# A minibinder at the surface of a VOC domain-containing protein

The target was a VOC domain-containing protein from Alphaproteobacteria.

Target sequence: MIKVKQLAHACIFAHDLEATRSFYRDVLGMDTQFNFLRDGKIFGFYLNCGGRSHVEVFQKDEASYSELNQINHFCLEVENIDAAIAHIRAKGIDVTAKKHACDDTWQAWIRDPNGVKIELFEYTEKSAQFTGGDRIADW

Starting binder sequence: GEEEQFQRAKAFVNQPNKSPEERAEAIRIIREFLRAGQYDNALGLVYDFFMMNGLLPTPEEKEQLRAILREARPGAEAQREAARR

Computed backbone of the complex, before any changes:
């Protein structure tokens, strides 16, 4: 039996690696773990997410985000959603208002420079990810 | 004021499907924020520009935007440090 240990990374494509690295570092505090090199040039990198997971980024000029992408978004847990929203707005980035969701999480949403949709999460003690139980959708 | 100017610039930068002339104007506007020492605002507008224009910018336009990023980031860091005092 194969035993999955964790989600190791999500991979995104970037229109511009410098802008993407700058965004994740300056807005979300996600430093580069390492670069991928080809012919002495960077063509991708790994971004730290805390713990053992990463966001993997590759240069792909022709890629385009769609709301109908089957991998629609990825989510980043933050320690304090209010502080995260305030910091993001101070960096000149649009972020949605904090919402309490039907799974008892606090959530907000941003977009990266490639249009990639990012959810920000703060868990509560009652979050369904811990307590289980079916939840009626509130959207 | 500064906030109203930023919100107006942000509304323009966030309009999709810009012509070459509109992209040039957007880059010029972002540089005005850089020259005014509004480094966080300049950074945010660059990120919005890439988001809203996707595949449209020429290699030259991309390099102009990267140059803004490289200048604005140290300036924004300095302003945040000064504000803590």
């Amino acid at each position: 039996m194969i035993k999955v240990k964790q989600l190791a990374h999500a991979c995104i494509f970037a229109h511009d690696l410098e802008a993407t690295r700058s965004f994740y570092r300056d807005v979300l505090g996600m430093d580069t773990q390492f670069n991928f090199l080809r012919d002495g040039k960077i063509f991708g990198f790994y971004l730290n997410c805390g713990g053992r997971s990463h966001v993997e980024v590759f240069q792909k000029d022709e890629a385009s985000y769609s709301e109908l992408n089957q991998i629609n978004h990825f989510c980043l847990e933050v320690e304090n959603i209010d502080a995260a929203i305030a910091h993001i707005r101070a960096k000149g980035i649009d972020v949605t208002a904090k919402k309490h969701a039907c799974d008892d999480t606090w959530q907000a949403w941003i977009r990266d420079p490639n249009g990639v949709k990012i959810e920000l999460f703060e868990y509560t003690e009652k979050s369904a990810q811990f307590t289980g139980g079916d939840r009626i959708a509130d959207w | 004021g500064e906030e109203e100017q930023f919100q107006r610039a942000k509304a323009f930068v966030n309009q999709p499907n810009k012509s070459p002339e509109e992209r040039a104007e957007a880059i010029r506007i972002i540089r005005e924020f850089l020259r005014a020492g509004q480094y966080d605002n300049a950074l945010g507008l660059v990120y919005d520009f890439f988001m809203m224009n996707g595949l449209l910018p020429t290699p030259e336009e991309k390099e102009q935007l990267r140059a803004i990023l490289r200048e604005a980031r140290p300036g924004a860091e300095a302003q945040r440090e000064a504000a803590r005092r």

All structures and changes in binding described here came from a computational model's assessment of each interface, and none was measured.

## The central helix and its surroundings

The first mutant, p.Tyr47Gln + p.Met51Val, altered the binder's third helix. Tyr47 had hydrogen-bonded to the side chain and backbone of target Ser22 and packed against Ser22, Phe23, Ile93 and Pro113. Met51 had rested on target Arg111 and Pro113, forming a backbone hydrogen bond with the latter. The mutant was predicted to bind more weakly than the starting design and could not be placed reliably on the target. Both replacements were smaller and may have left this largely nonpolar patch underfilled.

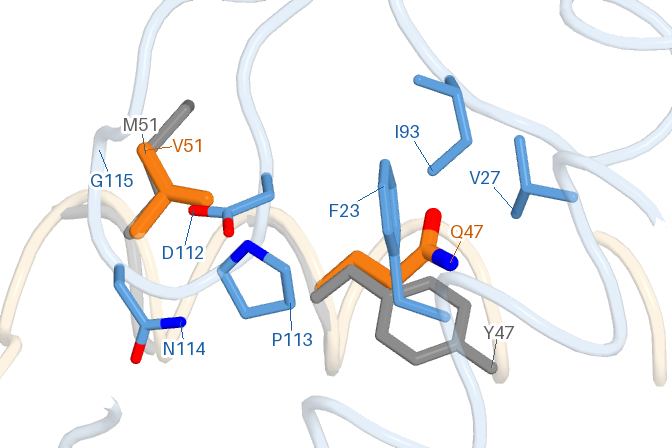
Mutations p.Tyr47Gln + p.Met51Val, overlaid on the earlier pose near target Phe23, Ile93 and Pro113, with old side chains gray, new ones orange and target residues blue. The close-ups each come from a single predicted structure, whose polar contacts are dashed; the text counts only contacts that most of the models share.

In the first helix, p.Gln5Glu put a negative charge on a residue with no stable target contact. It was predicted to be deleterious, and the binding position became uncertain. The contacts offered no explanation.

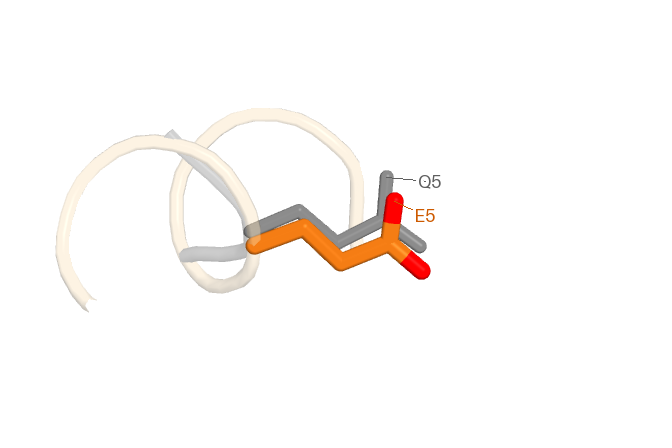
The overlaid p.Gln5Glu site, with no target residue close enough to draw.

The pair p.Lys10Leu + p.Arg66Met removed positive charges from opposite sides of the interface. Lys10 had formed a salt bridge with target Asp94 and a hydrogen bond to the Gly92 backbone; Arg66 had paired with target Asp16 and packed against it and Glu18. Weaker binding was predicted, with no dependable pose. Neither leucine nor methionine can form a salt bridge, a plausible cost beside these acidic residues.

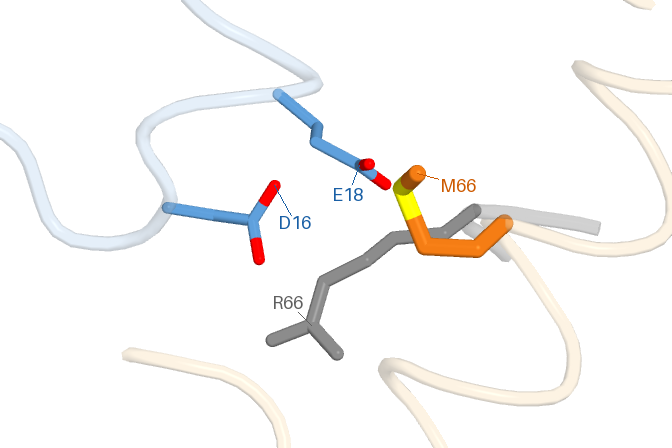
Mutation p.Arg66Met, overlaid beside target Asp16 and Glu18.

Mutant p.Tyr47Val + p.Leu55Phe changed the tyrosine lying against target Ser22 and Phe23, along with a loop leucine that packed on target Glu62. It too was predicted to bind more weakly, and its placement was unresolved. Valine lacks tyrosine's reach and hydroxyl, while phenylalanine added bulk near an acidic loop; either could have been responsible.

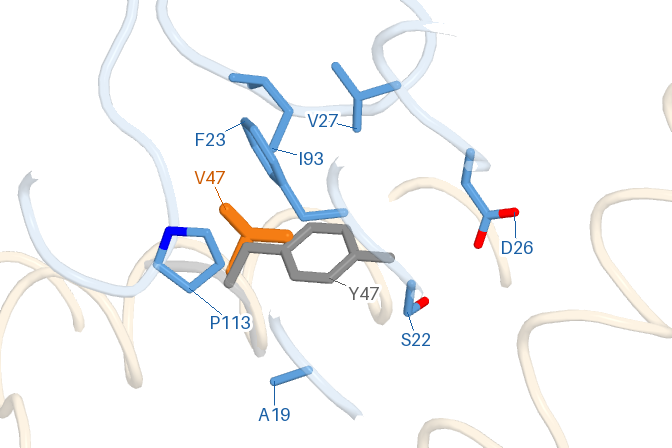
Mutation p.Tyr47Val, overlaid among target Ser22, Phe23, Ile93 and Pro113.

Ala67, in the binder's fourth helix, had no lasting contact with the target. The mutation p.Ala67Ser was predicted to be deleterious and gave no trustworthy complex. Serine favors helices less than alanine does, but the contacts did not reveal a cause.

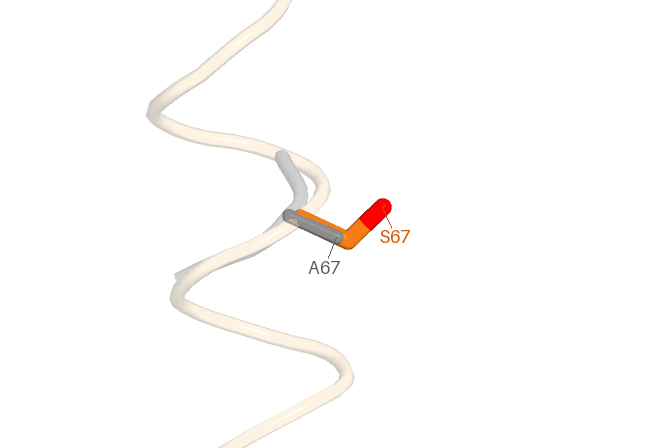
The overlaid p.Ala67Ser site, with no target residue within drawing range.

Mutation p.Pro57Leu replaced a loop proline that likewise stood clear of the target. The model predicted weaker binding and found no convincing arrangement. Losing proline's backbone constraint may have mattered, although no contact showed this. The starting sequence remained the best design so far.

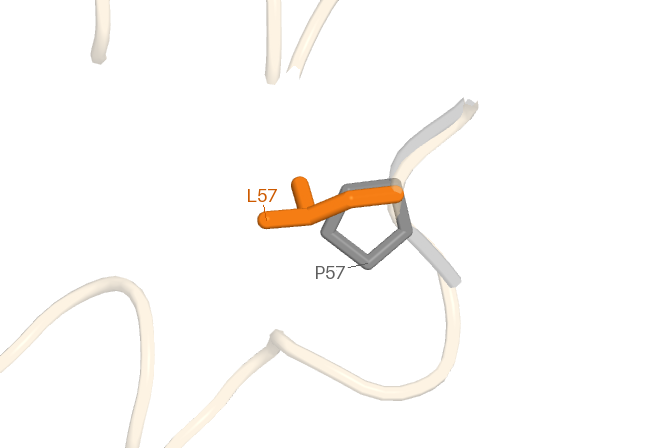
The overlaid p.Pro57Leu site, with no target residue nearby.

## The Gly92 edge and the binder's loops

Mutant p.Glu25Arg + p.Gly44Ala combined a charge reversal in the second helix, where Glu25 had no steady target partner, with an added methyl group in the third, where Gly44 only grazed target Lys91, Gly92 and Ile93. It was predicted to bind more tightly and became the best design so far. Ala44 now packed on target Gly92, and binder Leu69 gained contact with target Glu18, while the new arginine stayed uninvolved. Alanine could have filled a small gap and steadied the helix, though its contribution was not isolated.

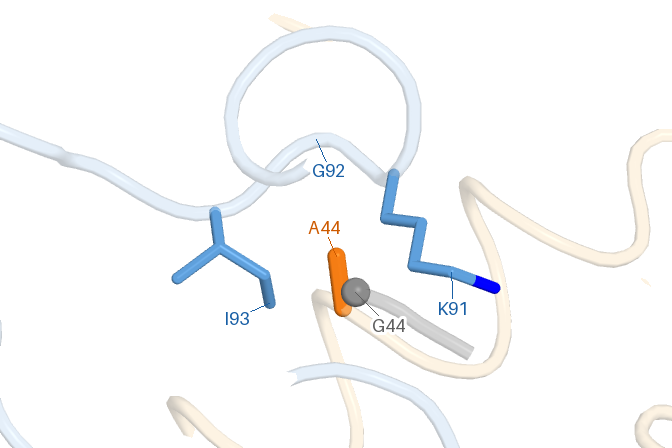
Mutation p.Gly44Ala beside target Lys91, Gly92 and Ile93.

On that background, p.Ala44Asn + p.Gly54Leu enlarged the alanine resting on target Gly92 and a loop glycine that brushed target His15. The pair was predicted to be strongly deleterious, leaving no reliable pose. Asparagine may have crowded the target backbone, or leucine may have disfavored a loop shape accessible to glycine.

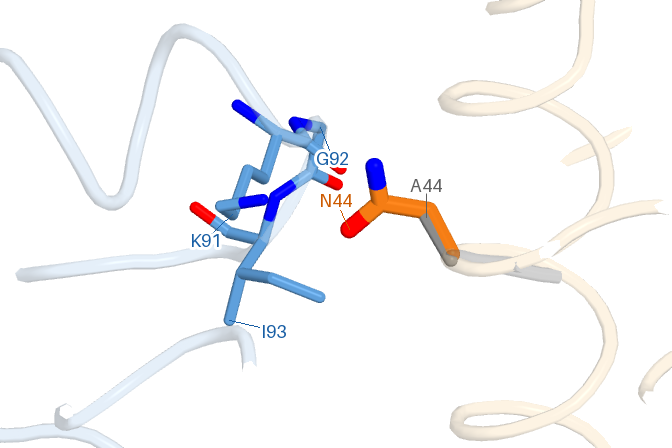
Mutation p.Ala44Asn, overlaid beside target Lys91, Gly92 and Ile93.

The single mutation p.Leu55Tyr placed an aromatic ring where leucine had leaned on target Glu62. Much weaker binding was predicted, and the binder could not be positioned with confidence. Consistent with the earlier phenylalanine mutant, this suggested that a large ring fitted poorly here.

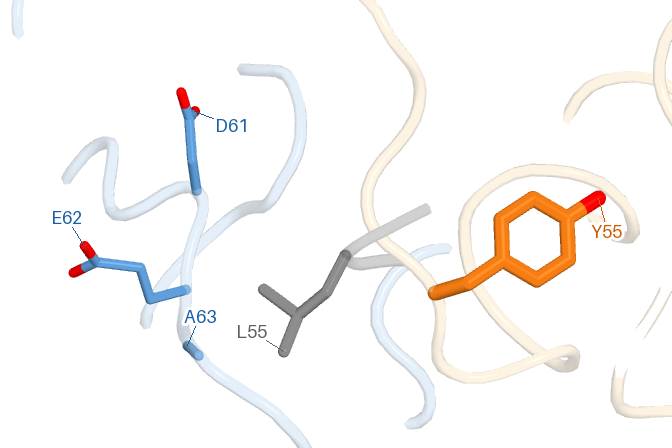
Mutation p.Leu55Tyr, overlaid near target Asp61, Glu62 and Ala63.

Binder Pro16, in the loop after the first helix, made no consistent target contact. Its replacement, p.Pro16Arg, was predicted to bind far more weakly, again without a settled pose. The contacts did not account for this, though the proline may have helped shape the binder.

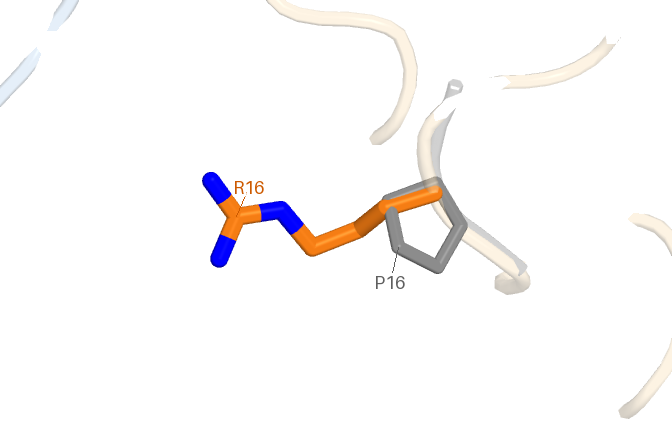
The overlaid p.Pro16Arg site, with no target residue close enough to show.

In p.Asn14Arg + p.Leu55Gly, a first-helix asparagine without a steady partner became positively charged, and the leucine against target Glu62 lost its side chain. This mutant was predicted to bind much more tightly and was carried forward as the best design so far. Arg14 formed a salt bridge with target Asp94, and Gly55 only skimmed target His15 and Asp61. Elsewhere, binder Asp40 paired with target Lys91, binder Arg80 moved away from that like charge, and binder Arg73 stopped packing on target Arg25 and Asp26. Better charge pairing and a less crowded loop were both plausible causes, and could not be separated.

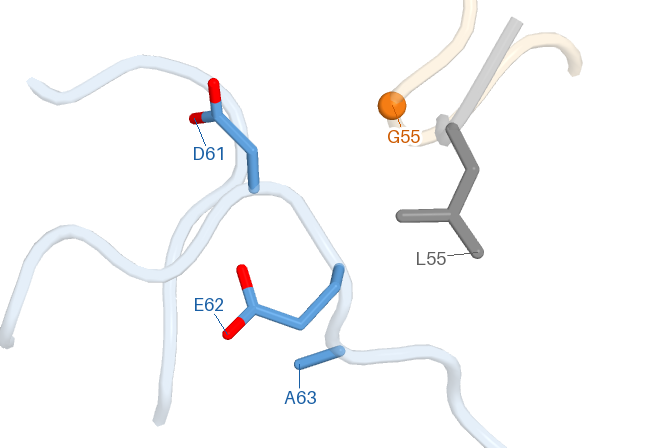
Mutation p.Leu55Gly near target Asp61, Glu62 and Ala63.

## The face around Ala19, Ser22 and Pro113

Mutation p.Phe50Leu shortened a third-helix residue that had packed against target Asp16, Ala19 and Pro113. It was predicted to be strongly deleterious. Leucine retained Asp16 and Pro113 but no longer reached Ala19. Binder Tyr47 also lost its packing and backbone hydrogen bond with target Ser22, binder Lys62 lost its hydrogen bond to target His15, and binder Glu77 and Arg80 approached like charges on the target. The phenyl ring therefore appeared to seat the wider interface in a way that leucine could not.

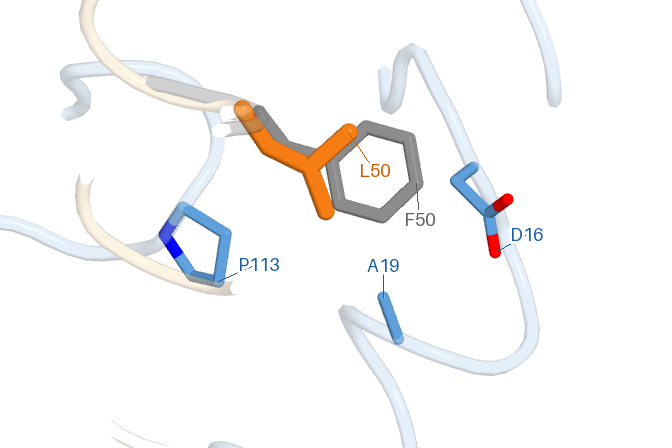
Mutation p.Phe50Leu against target Asp16, Ala19 and Pro113.

Mutant p.Phe50Arg + p.Gly55Tyr exchanged the same ring for a charged chain and enlarged the glycine lying lightly against target His15 and Asp61. Binding was predicted to be far weaker, with no credible pose. Arginine probably substituted poorly for nonpolar packing despite the nearby target Asp16, and tyrosine at position 55 had already been unfavorable alone.

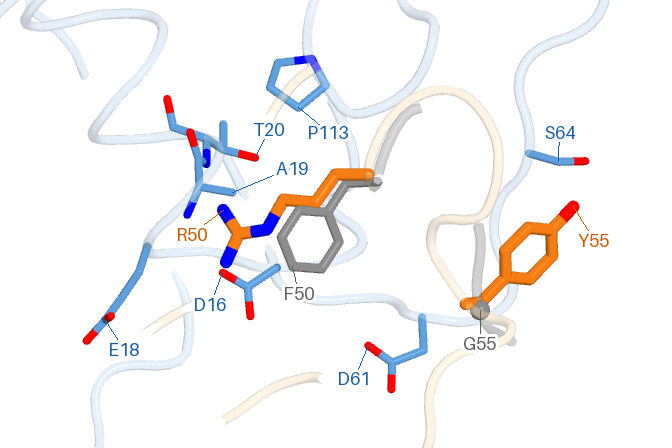
Mutations p.Phe50Arg + p.Gly55Tyr, overlaid near target Asp16, Ala19, Asp61 and Pro113.

The pair p.Tyr47Phe + p.Arg70Ile removed the tyrosine hydroxyl, by then hydrogen-bonded to target Ser22 and the Phe23 backbone, and the fourth-helix arginine that bridged to target Glu18. The mutant was predicted to bind much more weakly, and its orientation was uncertain. Keeping the aromatic ring was not enough in this combination, suggesting that the hydroxyl, the salt bridge or both mattered.

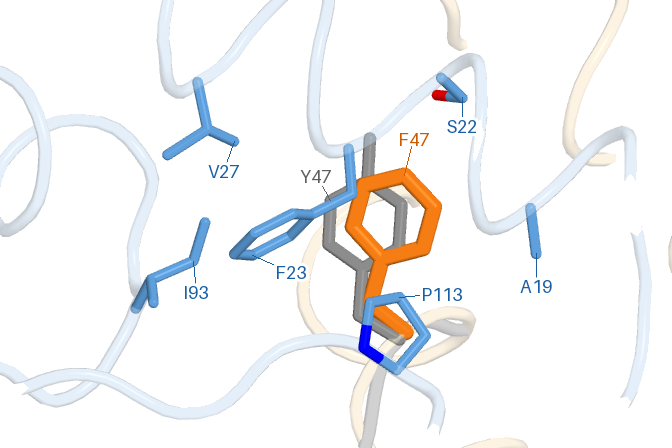
Mutation p.Tyr47Phe, overlaid among target Ser22, Phe23, Ile93 and Pro113.

Mutation p.Leu43Ser made a third-helix residue smaller and polar where it had only just reached target Ser22. It was predicted to be beneficial, giving a new best design so far. Ser43 itself made no stable contact. Binder Arg73, however, packed on target Arg25 again and formed a salt bridge with Asp26, while binder Leu69 lost contact with target Glu18 and binder Arg80 returned near target Lys91. Removing bulk may have let the helices settle differently, but these mixed changes did not clearly explain the gain.

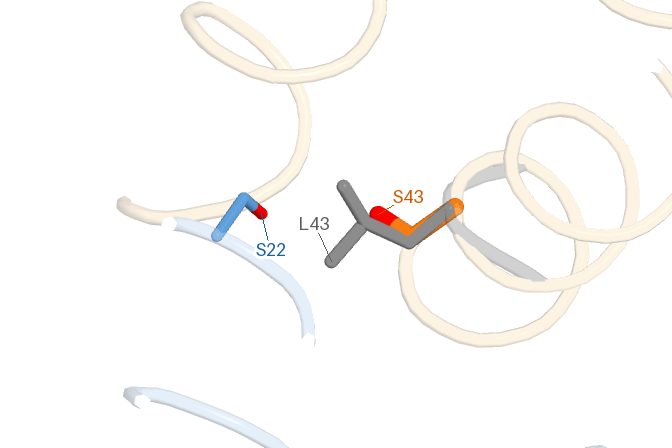
Mutation p.Leu43Ser beside target Ser22.

Mutant p.Ala44Pro + p.Tyr47Gln changed the alanine on target Gly92 and the tyrosine bonded to target Ser22 and Phe23. Far weaker binding was predicted. Pro44 packed on target Lys91 and Gly92; Gln47 hydrogen-bonded to the target Ala19 backbone and still touched Phe23, Ile93 and Pro113, but lost Ser22. Binder Phe6, Asp40 and Met51 lost their packing on target Gly92, Lys91 and Gly115, respectively. Proline may have distorted the helix, while glutamine probably replaced tyrosine only in part.

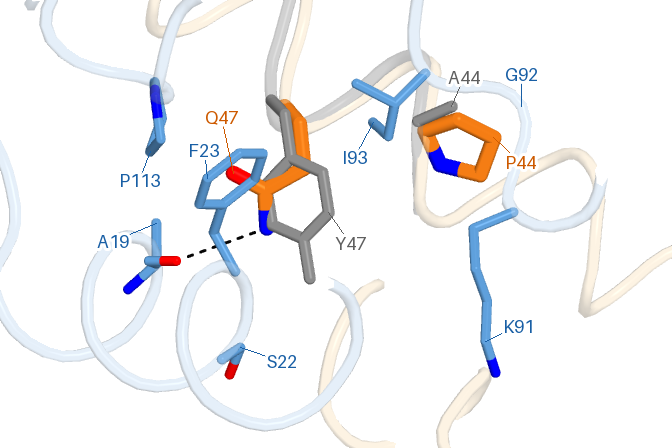
Mutations p.Ala44Pro + p.Tyr47Gln near target Ala19, Ser22, Phe23, Gly92 and Pro113.

## The whole interface

The best design overall carried p.Asn14Arg + p.Glu25Arg + p.Leu43Ser + p.Gly44Ala + p.Leu55Gly. It was predicted to bind much more tightly than the starting design, with a confidently modelled interface.

Final binder sequence: GEEEQFQRAKAFVRQPNKSPEERARAIRIIREFLRAGQYDNASALVYDFFMMNGGLPTPEEKEQLRAILREARPGAEAQREAARR

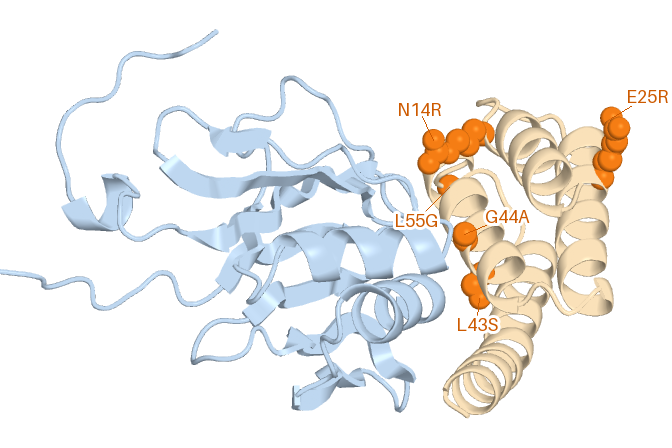
The final complex, with the target pale blue, the binder pale orange and side chains that differ from the start as orange spheres.

The predictions favored a core of binder Tyr47, Phe50 and Met51 around target Pro113, with the tyrosine hydroxyl reaching Ser22 and Phe23 and the phenyl ring covering Ala19. The evidence was most direct for Phe50, since the other two were never mutated alone.

Around this core, the favored design matched acidic target residues with positive side chains: binder Lys10 and Arg14 at Asp94, Lys62 at Asp61, Arg66 at Asp16, Arg70 at Glu18 and Arg73 at Asp26. Small residues were favored at the binder's margins, with serine at 43, alanine at 44 and glycine at 55, although only the serine was tested by itself.

The predictions argued against shrinking the core side chains, removing the flanking positive charges, placing aromatic rings at 55, or putting asparagine or proline at 44. They also favored retaining binder Gln5, Pro16, Pro57 and Ala67, whose replacement weakened predicted binding even though they had no steady contact with the target.